# Mutational analysis of a minibinder against OsmC

A lone tyrosine stood out among the lysines and aliphatic side chains of a mostly helical site on the target, osmotically inducible protein OsmC from Tenacibaculum.

Target sequence: MNIELSNYNKHLVFEAKNQTGYSLLVGQTVDYTQVNAIRPMELMLVSLASCSSIDVVKILNKQKVVDFDYKVSIDASRVEDQIPSIFKEITITYSFDGEISSHKVKKATNLALEKYCSVAKIIEQTAKINYKVVLNKEEI

Starting 66-residue minibinder: GPLENLLEAFDKVREEVGATDGELDVVFDVTLEAADKQPDGHFTEADANDPALIAELSERVRERLQ

Predicted complex (target, then binder):
Amino acid sequence: MNIELSNYNKHLVFEAKNQTGYSLLVGQTVDYTQVNAIRPMELMLVSLASCSSIDVVKILNKQKVVDFDYKVSIDASRVEDQIPSIFKEITITYSFDGEISSHKVKKATNLALEKYCSVAKIIEQTAKINYKVVLNKEEI
Amino acid sequence: GPLENLLEAFDKVREEVGATDGELDVVFDVTLEAADKQPDGHFTEADANDPALIAELSERVRERLQ
Repeated sequence: MNIELSNYNKHLVFEAKNQTGYSLLVGQTVDYTQVNAIRPMELMLVSLASCSSIDVVKILNKQKVVDFDYKVSIDASRVEDQIPSIFKEITITYSFDGEISSHKVKKATNLALEKYCSVAKIIEQTAKINYKVVLNKEEI
Repeated sequence: GPLENLLEAFDKVREEVGATDGELDVVFDVTLEAADKQPDGHFTEADANDPALIAELSERVRERLQ
């Protein structure tokens, strides 16, 4: 696994590129440049959300649960009295809209986050990870 | 990885049993329970390719469906 990072502008935005040539903008936005980027600590949350979501979708798809809308939101807090300030507590909300069994979505989400997500396994060494499942606008 | 090994075993058990879409919950539960009982809680690639294990899980699924 390899990534390369290079400056994107003469400020604090960088382009991260993987071995197959896909890229994203990371860093810190300077307002007058109008170039937006994902901040480093936000990128950790993006990694957590995407890694666990891949597993959620794989598990559901194997059980032929395929027709649903899906989104994830994350709220995180950082340790207040330490420098550098790392994540203290992270709450992930997995939201599903569709005609799906509540049992299937709860099980898939639990397995994905608690058992199979390697990003979660790394982050949980220093932060408490909680999650919620919302099905058709109702927490379950 | 461990998830792919579980899902491969799941596919093999599903095919051997001839499970319907409505029976997939049972196949998944049986497969997952067996993986949870492994020494580290995961199937290996060897487990997913072990015909004896697949046959045993298939029999458990058939019993649970009766």

Nothing was assayed; all structures and effects on binding were computed. Each variant carried binder mutations made in the current lead, the best design up to that point, and was compared with it. Mutations were carried forward only where stated.

## Variant 1

The p.Glu4Asp + p.Leu24Trp variant was predicted to bind about as well as the starting design. The shorter Asp4 kept the salt bridge to target Lys58. Trp24 retained leucine's packing against target Gln63 and Lys64 and also reached Lys62, without evident net benefit.

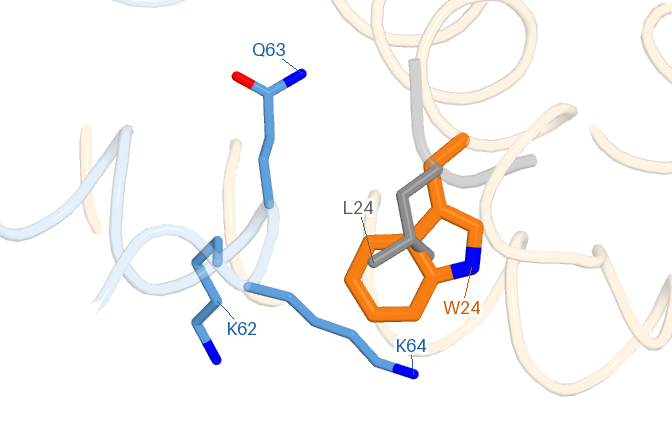
The p.Leu24Trp mutation beside target Lys62, Gln63 and Lys64, with the old side chain gray, the new one orange and target residues blue. In every panel, a dashed line is a polar contact in that particular model; the text counts only contacts that most of the models share.

## Variant 2

With p.Phe28Asp, the binder ended up binding worse in the prediction. Phe28, on helix 2, had rested against target Ile59, Gln63, Lys107 and Leu111, whereas the variant could not be placed reliably. A small, charged side chain probably suited this largely nonpolar patch poorly.

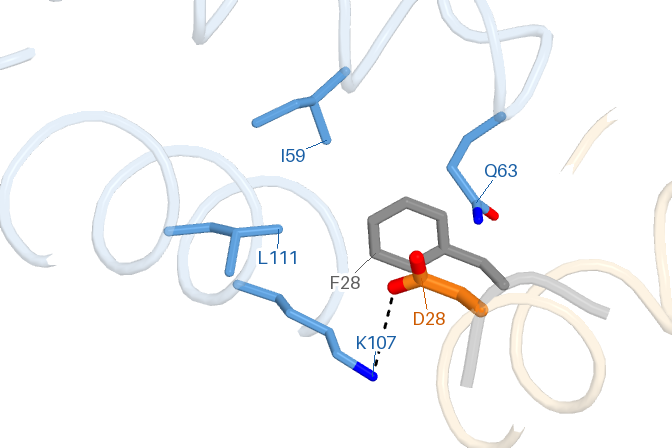
The p.Phe28Asp mutation among target Ile59, Gln63, Lys107 and Leu111.

## Variant 3

The p.Leu3Lys + p.Leu6Val variant was modelled as a far worse binder than the current lead. Both helix 1 leucines had touched target Tyr116, and Leu3 also met target Asp55 and Ile59. No dependable complex emerged, perhaps reflecting buried charge, lost packing or both.

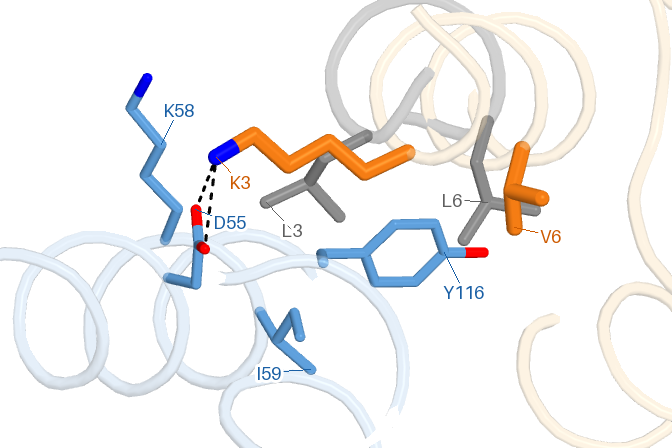
The p.Leu3Lys + p.Leu6Val mutations near target Asp55, Lys58, Ile59 and Tyr116.

## Variant 4

Compared with the current lead, p.His42Tyr produced tighter predicted binding. Like histidine, this loop tyrosine lay against target Lys115 and Tyr116, but it added a hydrogen bond to the Lys115 backbone, a plausible source of the gain. The variant became the current lead.

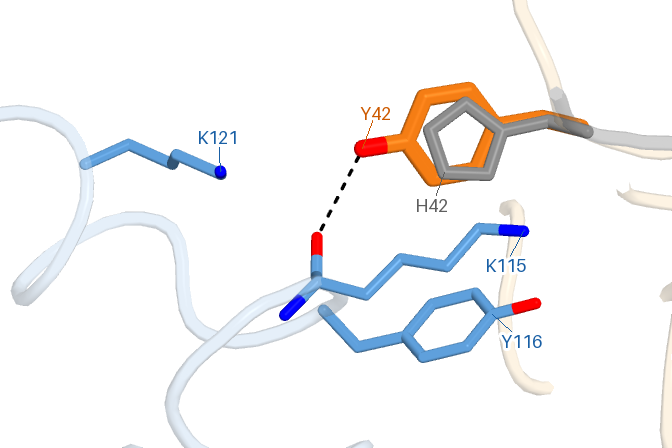
The p.His42Tyr mutation beside target Lys115, Tyr116 and Lys121.

## Variant 5

The computed effect of p.Leu24Glu + p.Asp25Ala + p.Phe28Tyr + p.Leu32Glu on binding was negative. Glu24 kept contact with target Lys64 but lost Gln63, position 25 stayed peripheral, and Tyr28 preserved phenylalanine's contacts. Glu32 still met target Leu111 and gained a salt bridge to Lys107, while binder Arg14 came near target Lys64. Reduced packing and this like-charge approach may have outweighed the new bridge.

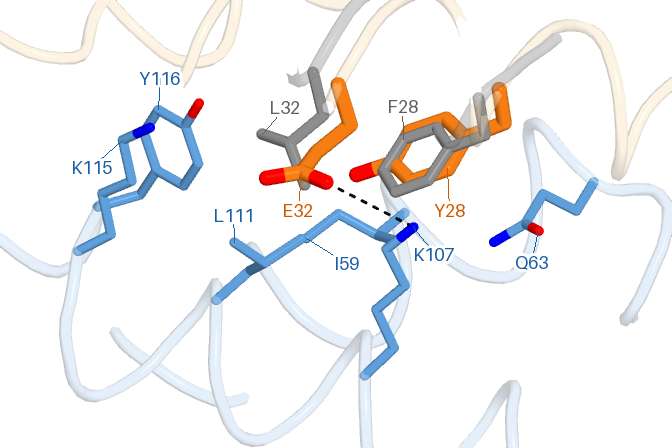
The p.Phe28Tyr + p.Leu32Glu mutations near target Ile59, Gln63, Lys107 and Leu111.

## Variant 6

The p.Thr31Ala + p.Leu32Glu + p.Tyr42His + p.Ser58Ala variant was expected to be about equally able to bind. Binder positions 31 and 58 made no lasting target contact. His42 lost the hydrogen bond and most packing, but Glu32 formed a salt bridge to target Lys115, and binder Asp25 and Asp29 gained lysine contacts. These changes may have cancelled out.

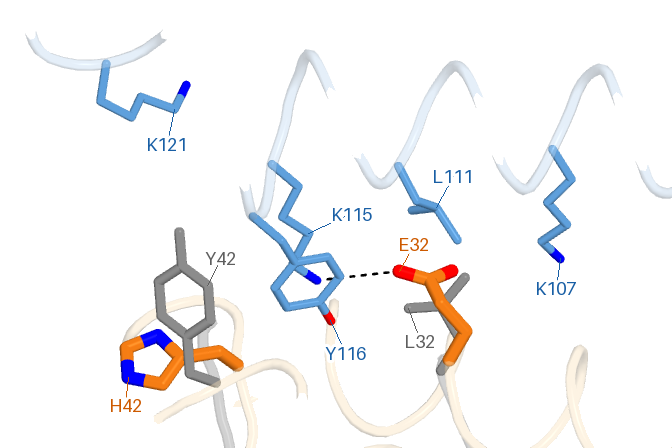
The p.Leu32Glu + p.Tyr42His mutations near target Lys107, Leu111, Lys115 and Tyr116.

## Variant 7

With p.Leu3Tyr + p.Leu7Trp, predicted binding ended up far worse. Tyr3 lost target Ile59, and Trp7 exchanged target Lys58 for Ile59. Binder Pro2 and Asp11 stopped packing against target Tyr116 and Lys62, respectively, suggesting that the bulky rings unseated helix 1.

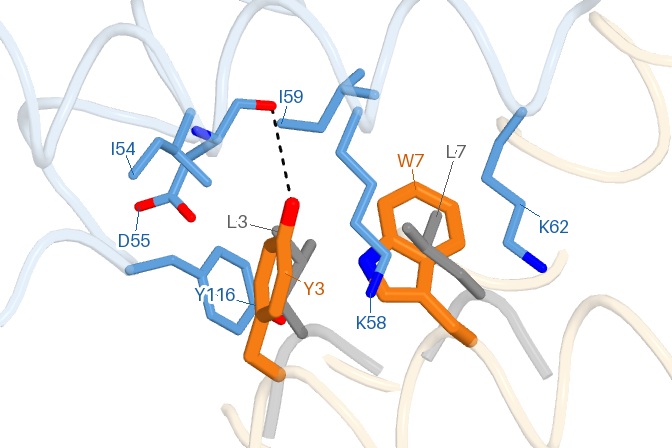
The p.Leu3Tyr + p.Leu7Trp mutations among target Asp55, Lys58, Ile59, Lys62 and Tyr116.

## Variant 8

The p.Leu3Tyr + p.Asp11Lys + p.Gly41Met + p.Tyr42Asn variant was a far worse predicted binder than the current lead. Its placement was uncertain. The mutations enlarged the closely packed Leu3, reversed a charge paired with target Lys62 and replaced both loop residues hydrogen-bonded to target Lys115, so no single cause could be assigned.

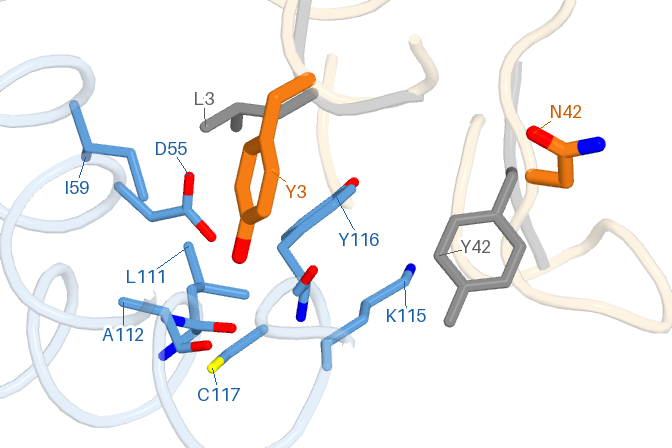
The p.Leu3Tyr + p.Tyr42Asn mutations laid onto the earlier design's pose, near target Asp55, Ile59, Lys115 and Tyr116.

## Variant 9

The modelled effect of p.Leu3Val + p.Asp11Asn + p.Asp21Glu + p.Asp36Asn on binding was unfavorable. Val3 no longer reached target Lys58, although binder Leu7 gained target Ile59. Positions 11 and 21 lost salt bridges to target Lys62 and Lys64, and Asn36 held target Lys115 by a hydrogen bond instead of a bridge. Weaker charge pairing probably contributed.

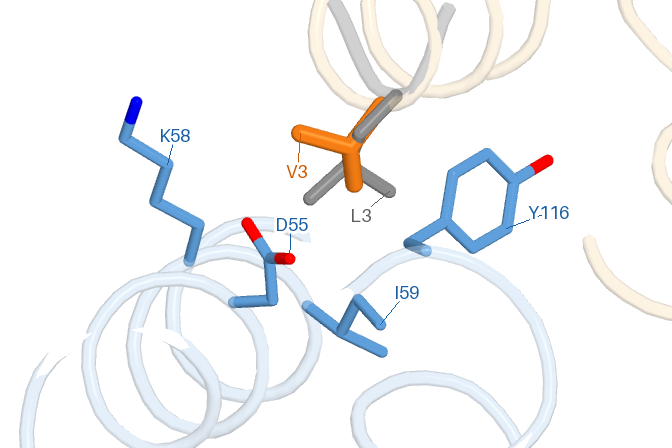
The p.Leu3Val mutation beside target Asp55, Lys58, Ile59 and Tyr116.

## Variant 10

The p.Tyr42Gln mutation was predicted to leave the binder less able to bind. Glutamine only grazed target Lys115, losing the backbone hydrogen bond and the contact with target Tyr116. A flexible amide apparently could not replace the ring's reach and surface.

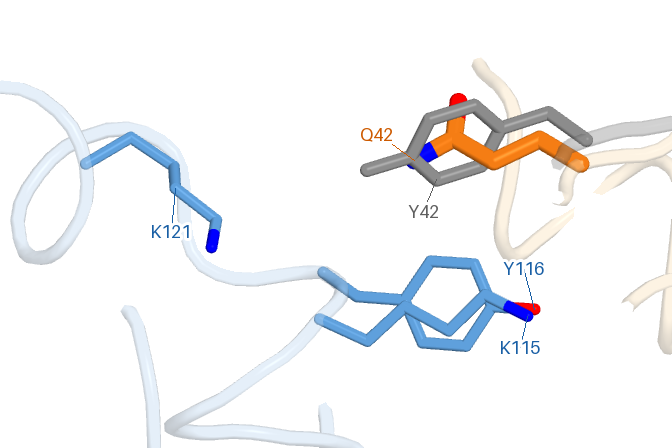
The p.Tyr42Gln mutation beside target Lys115, Tyr116 and Lys121.

## Variant 11

As for p.Leu3Tyr + p.Phe28Asp + p.Leu32Ile + p.Tyr42Phe, computed binding ended up far worse. The original residues had covered target Ile59, Leu111 and Tyr116, and no credible arrangement was found without them. Asp28 had already been unfavorable alone, but the other contributions could not be separated.

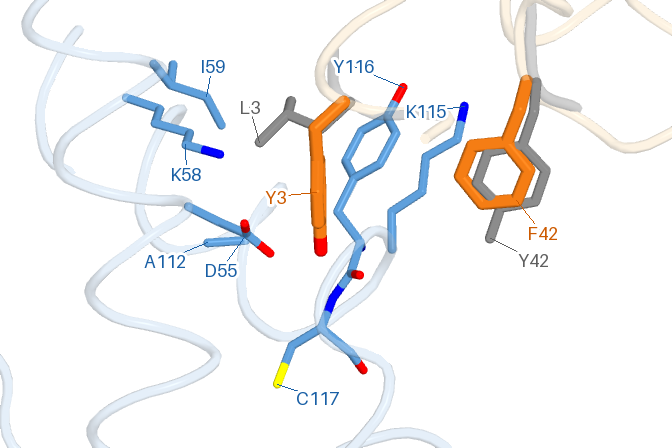
The p.Leu3Tyr + p.Tyr42Phe mutations laid onto the earlier design's pose, near target Asp55, Ile59, Lys115 and Tyr116.

## Variant 12

The p.Phe10Glu + p.Leu24Lys + p.Leu32Lys + p.Tyr42Pro variant was modelled as a much poorer binder than the current lead. The replaced side chains had packed along target Lys62 to Lys64, Leu111, Lys115 and Tyr116. The new complex was unresolved, plausibly because nonpolar surface was removed and positive charge added opposite lysines.

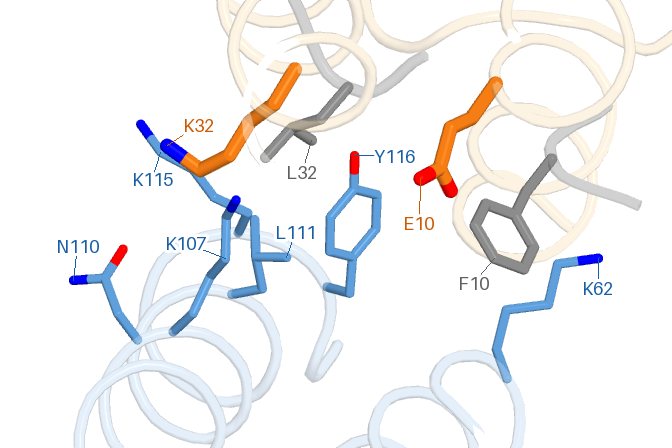
The p.Phe10Glu + p.Leu32Lys mutations near target Lys62, Lys107, Leu111 and Lys115.

## Variant 13

Relative to the current lead, p.Phe10Tyr + p.Leu24Arg + p.Phe28Tyr + p.Asp36Ser produced far looser predicted binding. Tyr10 and Arg24 gained hydrogen bonds to the backbone of target Lys62. However, Arg24 placed positive charge near target Lys64, Tyr28 lost target Gln63, and Ser36 replaced the salt bridge to target Lys115 with a hydrogen bond. The added bonds apparently did not compensate.

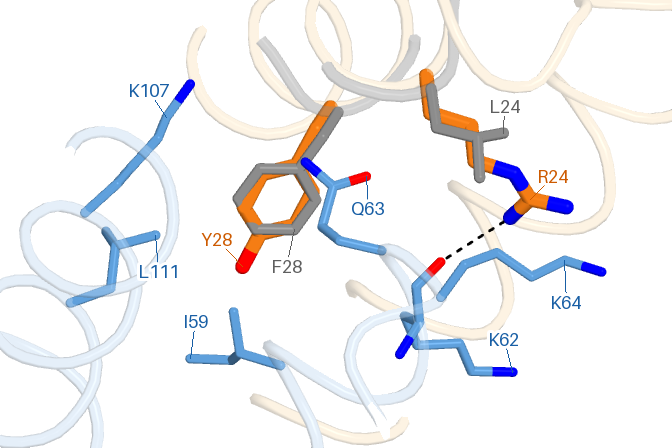
The p.Leu24Arg + p.Phe28Tyr mutations among target Ile59, Lys62, Gln63, Lys64 and Leu111.

## Variant 14

The expected effect of p.Leu7Tyr + p.Asp21Tyr on binding was strongly negative. Leu7 had lain against target Lys58 and Lys62, and Asp21 had paired with target Lys64. The variant lacked a trustworthy binding geometry, possibly through crowding, loss of that salt bridge or both.

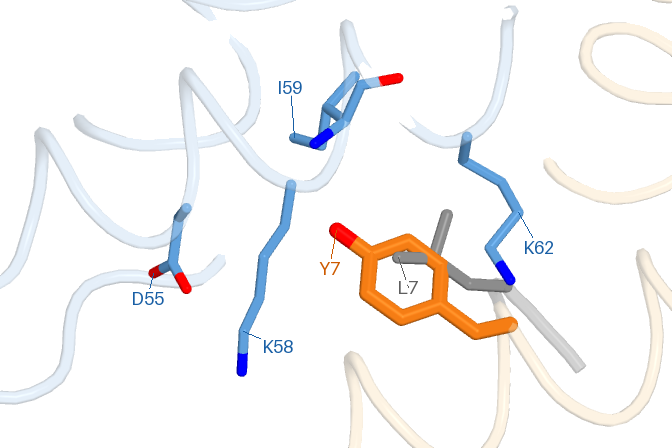
The p.Leu7Tyr mutation beside target Asp55, Lys58, Ile59 and Lys62.

## Variant 15

The p.Asp21Lys + p.Leu24Pro variant was predicted to be far less able to bind. Both original residues had contacted target Lys64, and the variant's position was indeterminate. Lys21 may have repelled that lysine, while proline may have distorted helix 2.

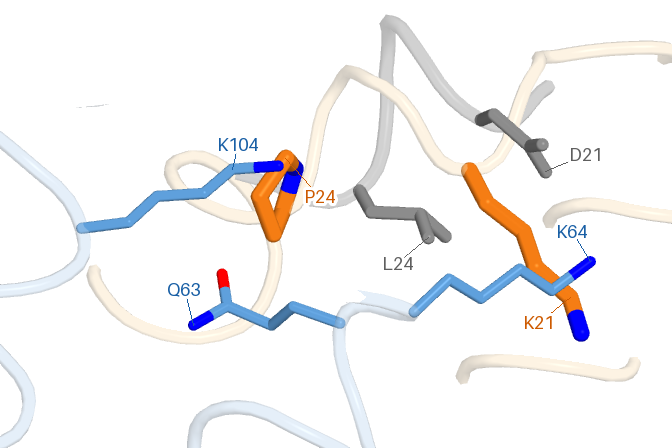
The p.Asp21Lys + p.Leu24Pro mutations laid onto the earlier design's pose, near target Gln63, Lys64 and Lys104.

## Variant 16

With p.Asp36Asn, modelled binding ended up about as good as before. A hydrogen bond replaced the salt bridge to target Lys115. This charge therefore seemed dispensable, pointing to the accompanying mutations as the likelier problem in variant 9.

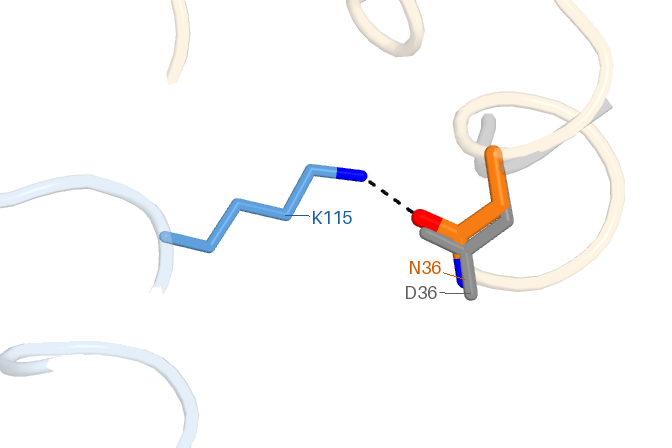
The p.Asp36Asn mutation beside target Lys115.

## Variant 17

The p.Glu4Asp + p.Leu32Asp variant was a better predicted binder than the current lead and replaced it. Asp4 kept the salt bridge to target Lys58. Asp32 retained target Leu111 and added a bridge to Lys107, while binder Asp29 gained a hydrogen bond to target His103. The new contacts suggested position 32 as the source, although neither mutation was tested alone.

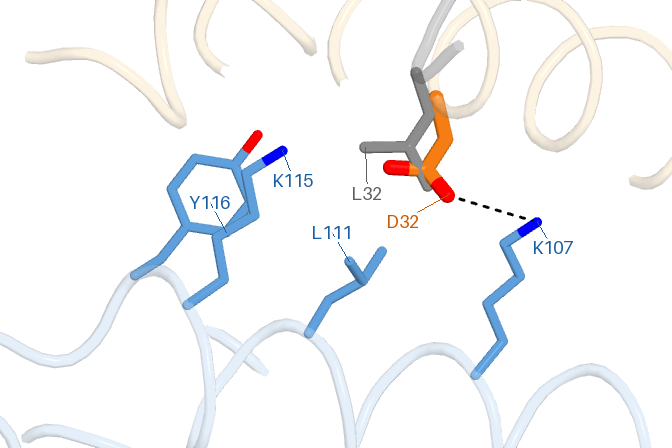
The p.Leu32Asp mutation near target Lys107, Leu111, Lys115 and Tyr116.

## Variant 18

Against the current lead, p.Phe28Leu + p.Asp36Asn + p.Leu57Ile + p.Glu63Arg produced tighter computed binding, and all were kept. Leu28 retained target Gln63 and Leu111 but lost Ile59 and Lys107. Asn36 hydrogen-bonded to target Lys115, while binder Asp32 left target Leu111 and took over the salt bridge to that lysine. Binder Asp25 gained target His103, and positions 57 and 63 on helix 4 made no steady target contact. The contacts did not reveal which mutation helped.

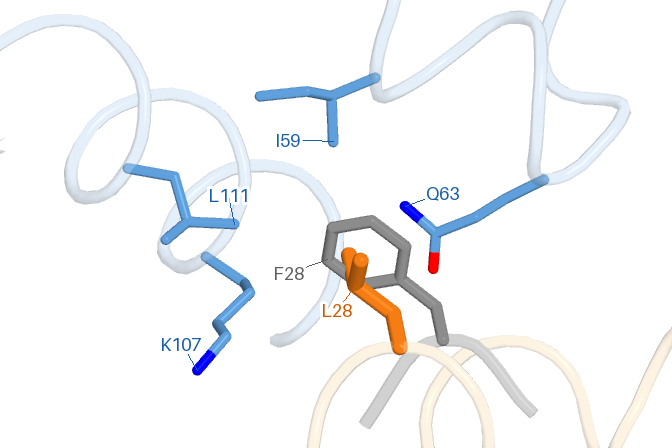
The p.Phe28Leu mutation among target Ile59, Gln63, Lys107 and Leu111.

## What the predictions favored

Variant 18 was the best design overall, with far better predicted binding than the start and a confidently modelled interface. It carried p.Glu4Asp + p.Phe28Leu + p.Leu32Asp + p.Asp36Asn + p.His42Tyr + p.Leu57Ile + p.Glu63Arg.

Final sequence: GPLDNLLEAFDKVREEVGATDGELDVVLDVTDEAANKQPDGYFTEADANDPALIAEISERVRRRLQ

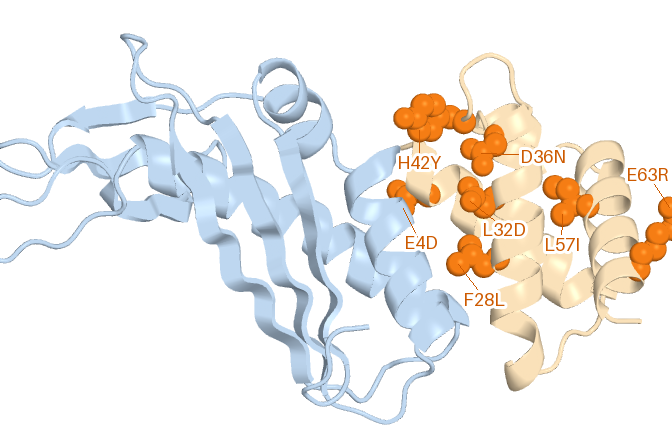
The final complex, with the target pale blue, the binder pale orange and side chains differing from the start as orange spheres.

The predictions favored a nonpolar center bordered by acids. Binder leucines 3, 6, 7, 24 and 28, with Phe10, covered target Ile59, Leu111, Tyr116 and neighboring side chains. Binder aspartates 4, 11, 21, 29 and 32 paired with target lysines, while neutral asparagine sufficed at position 36. The best-isolated gain was tyrosine at loop position 42, which combined packing with a hydrogen bond to the target backbone.

The predictions disfavored aspartate at binder position 28 and glutamine at 42. Evidence from combined mutations also argued against large rings at 3 and 7, proline at 24 and 42, and added positive charge facing this lysine-rich site.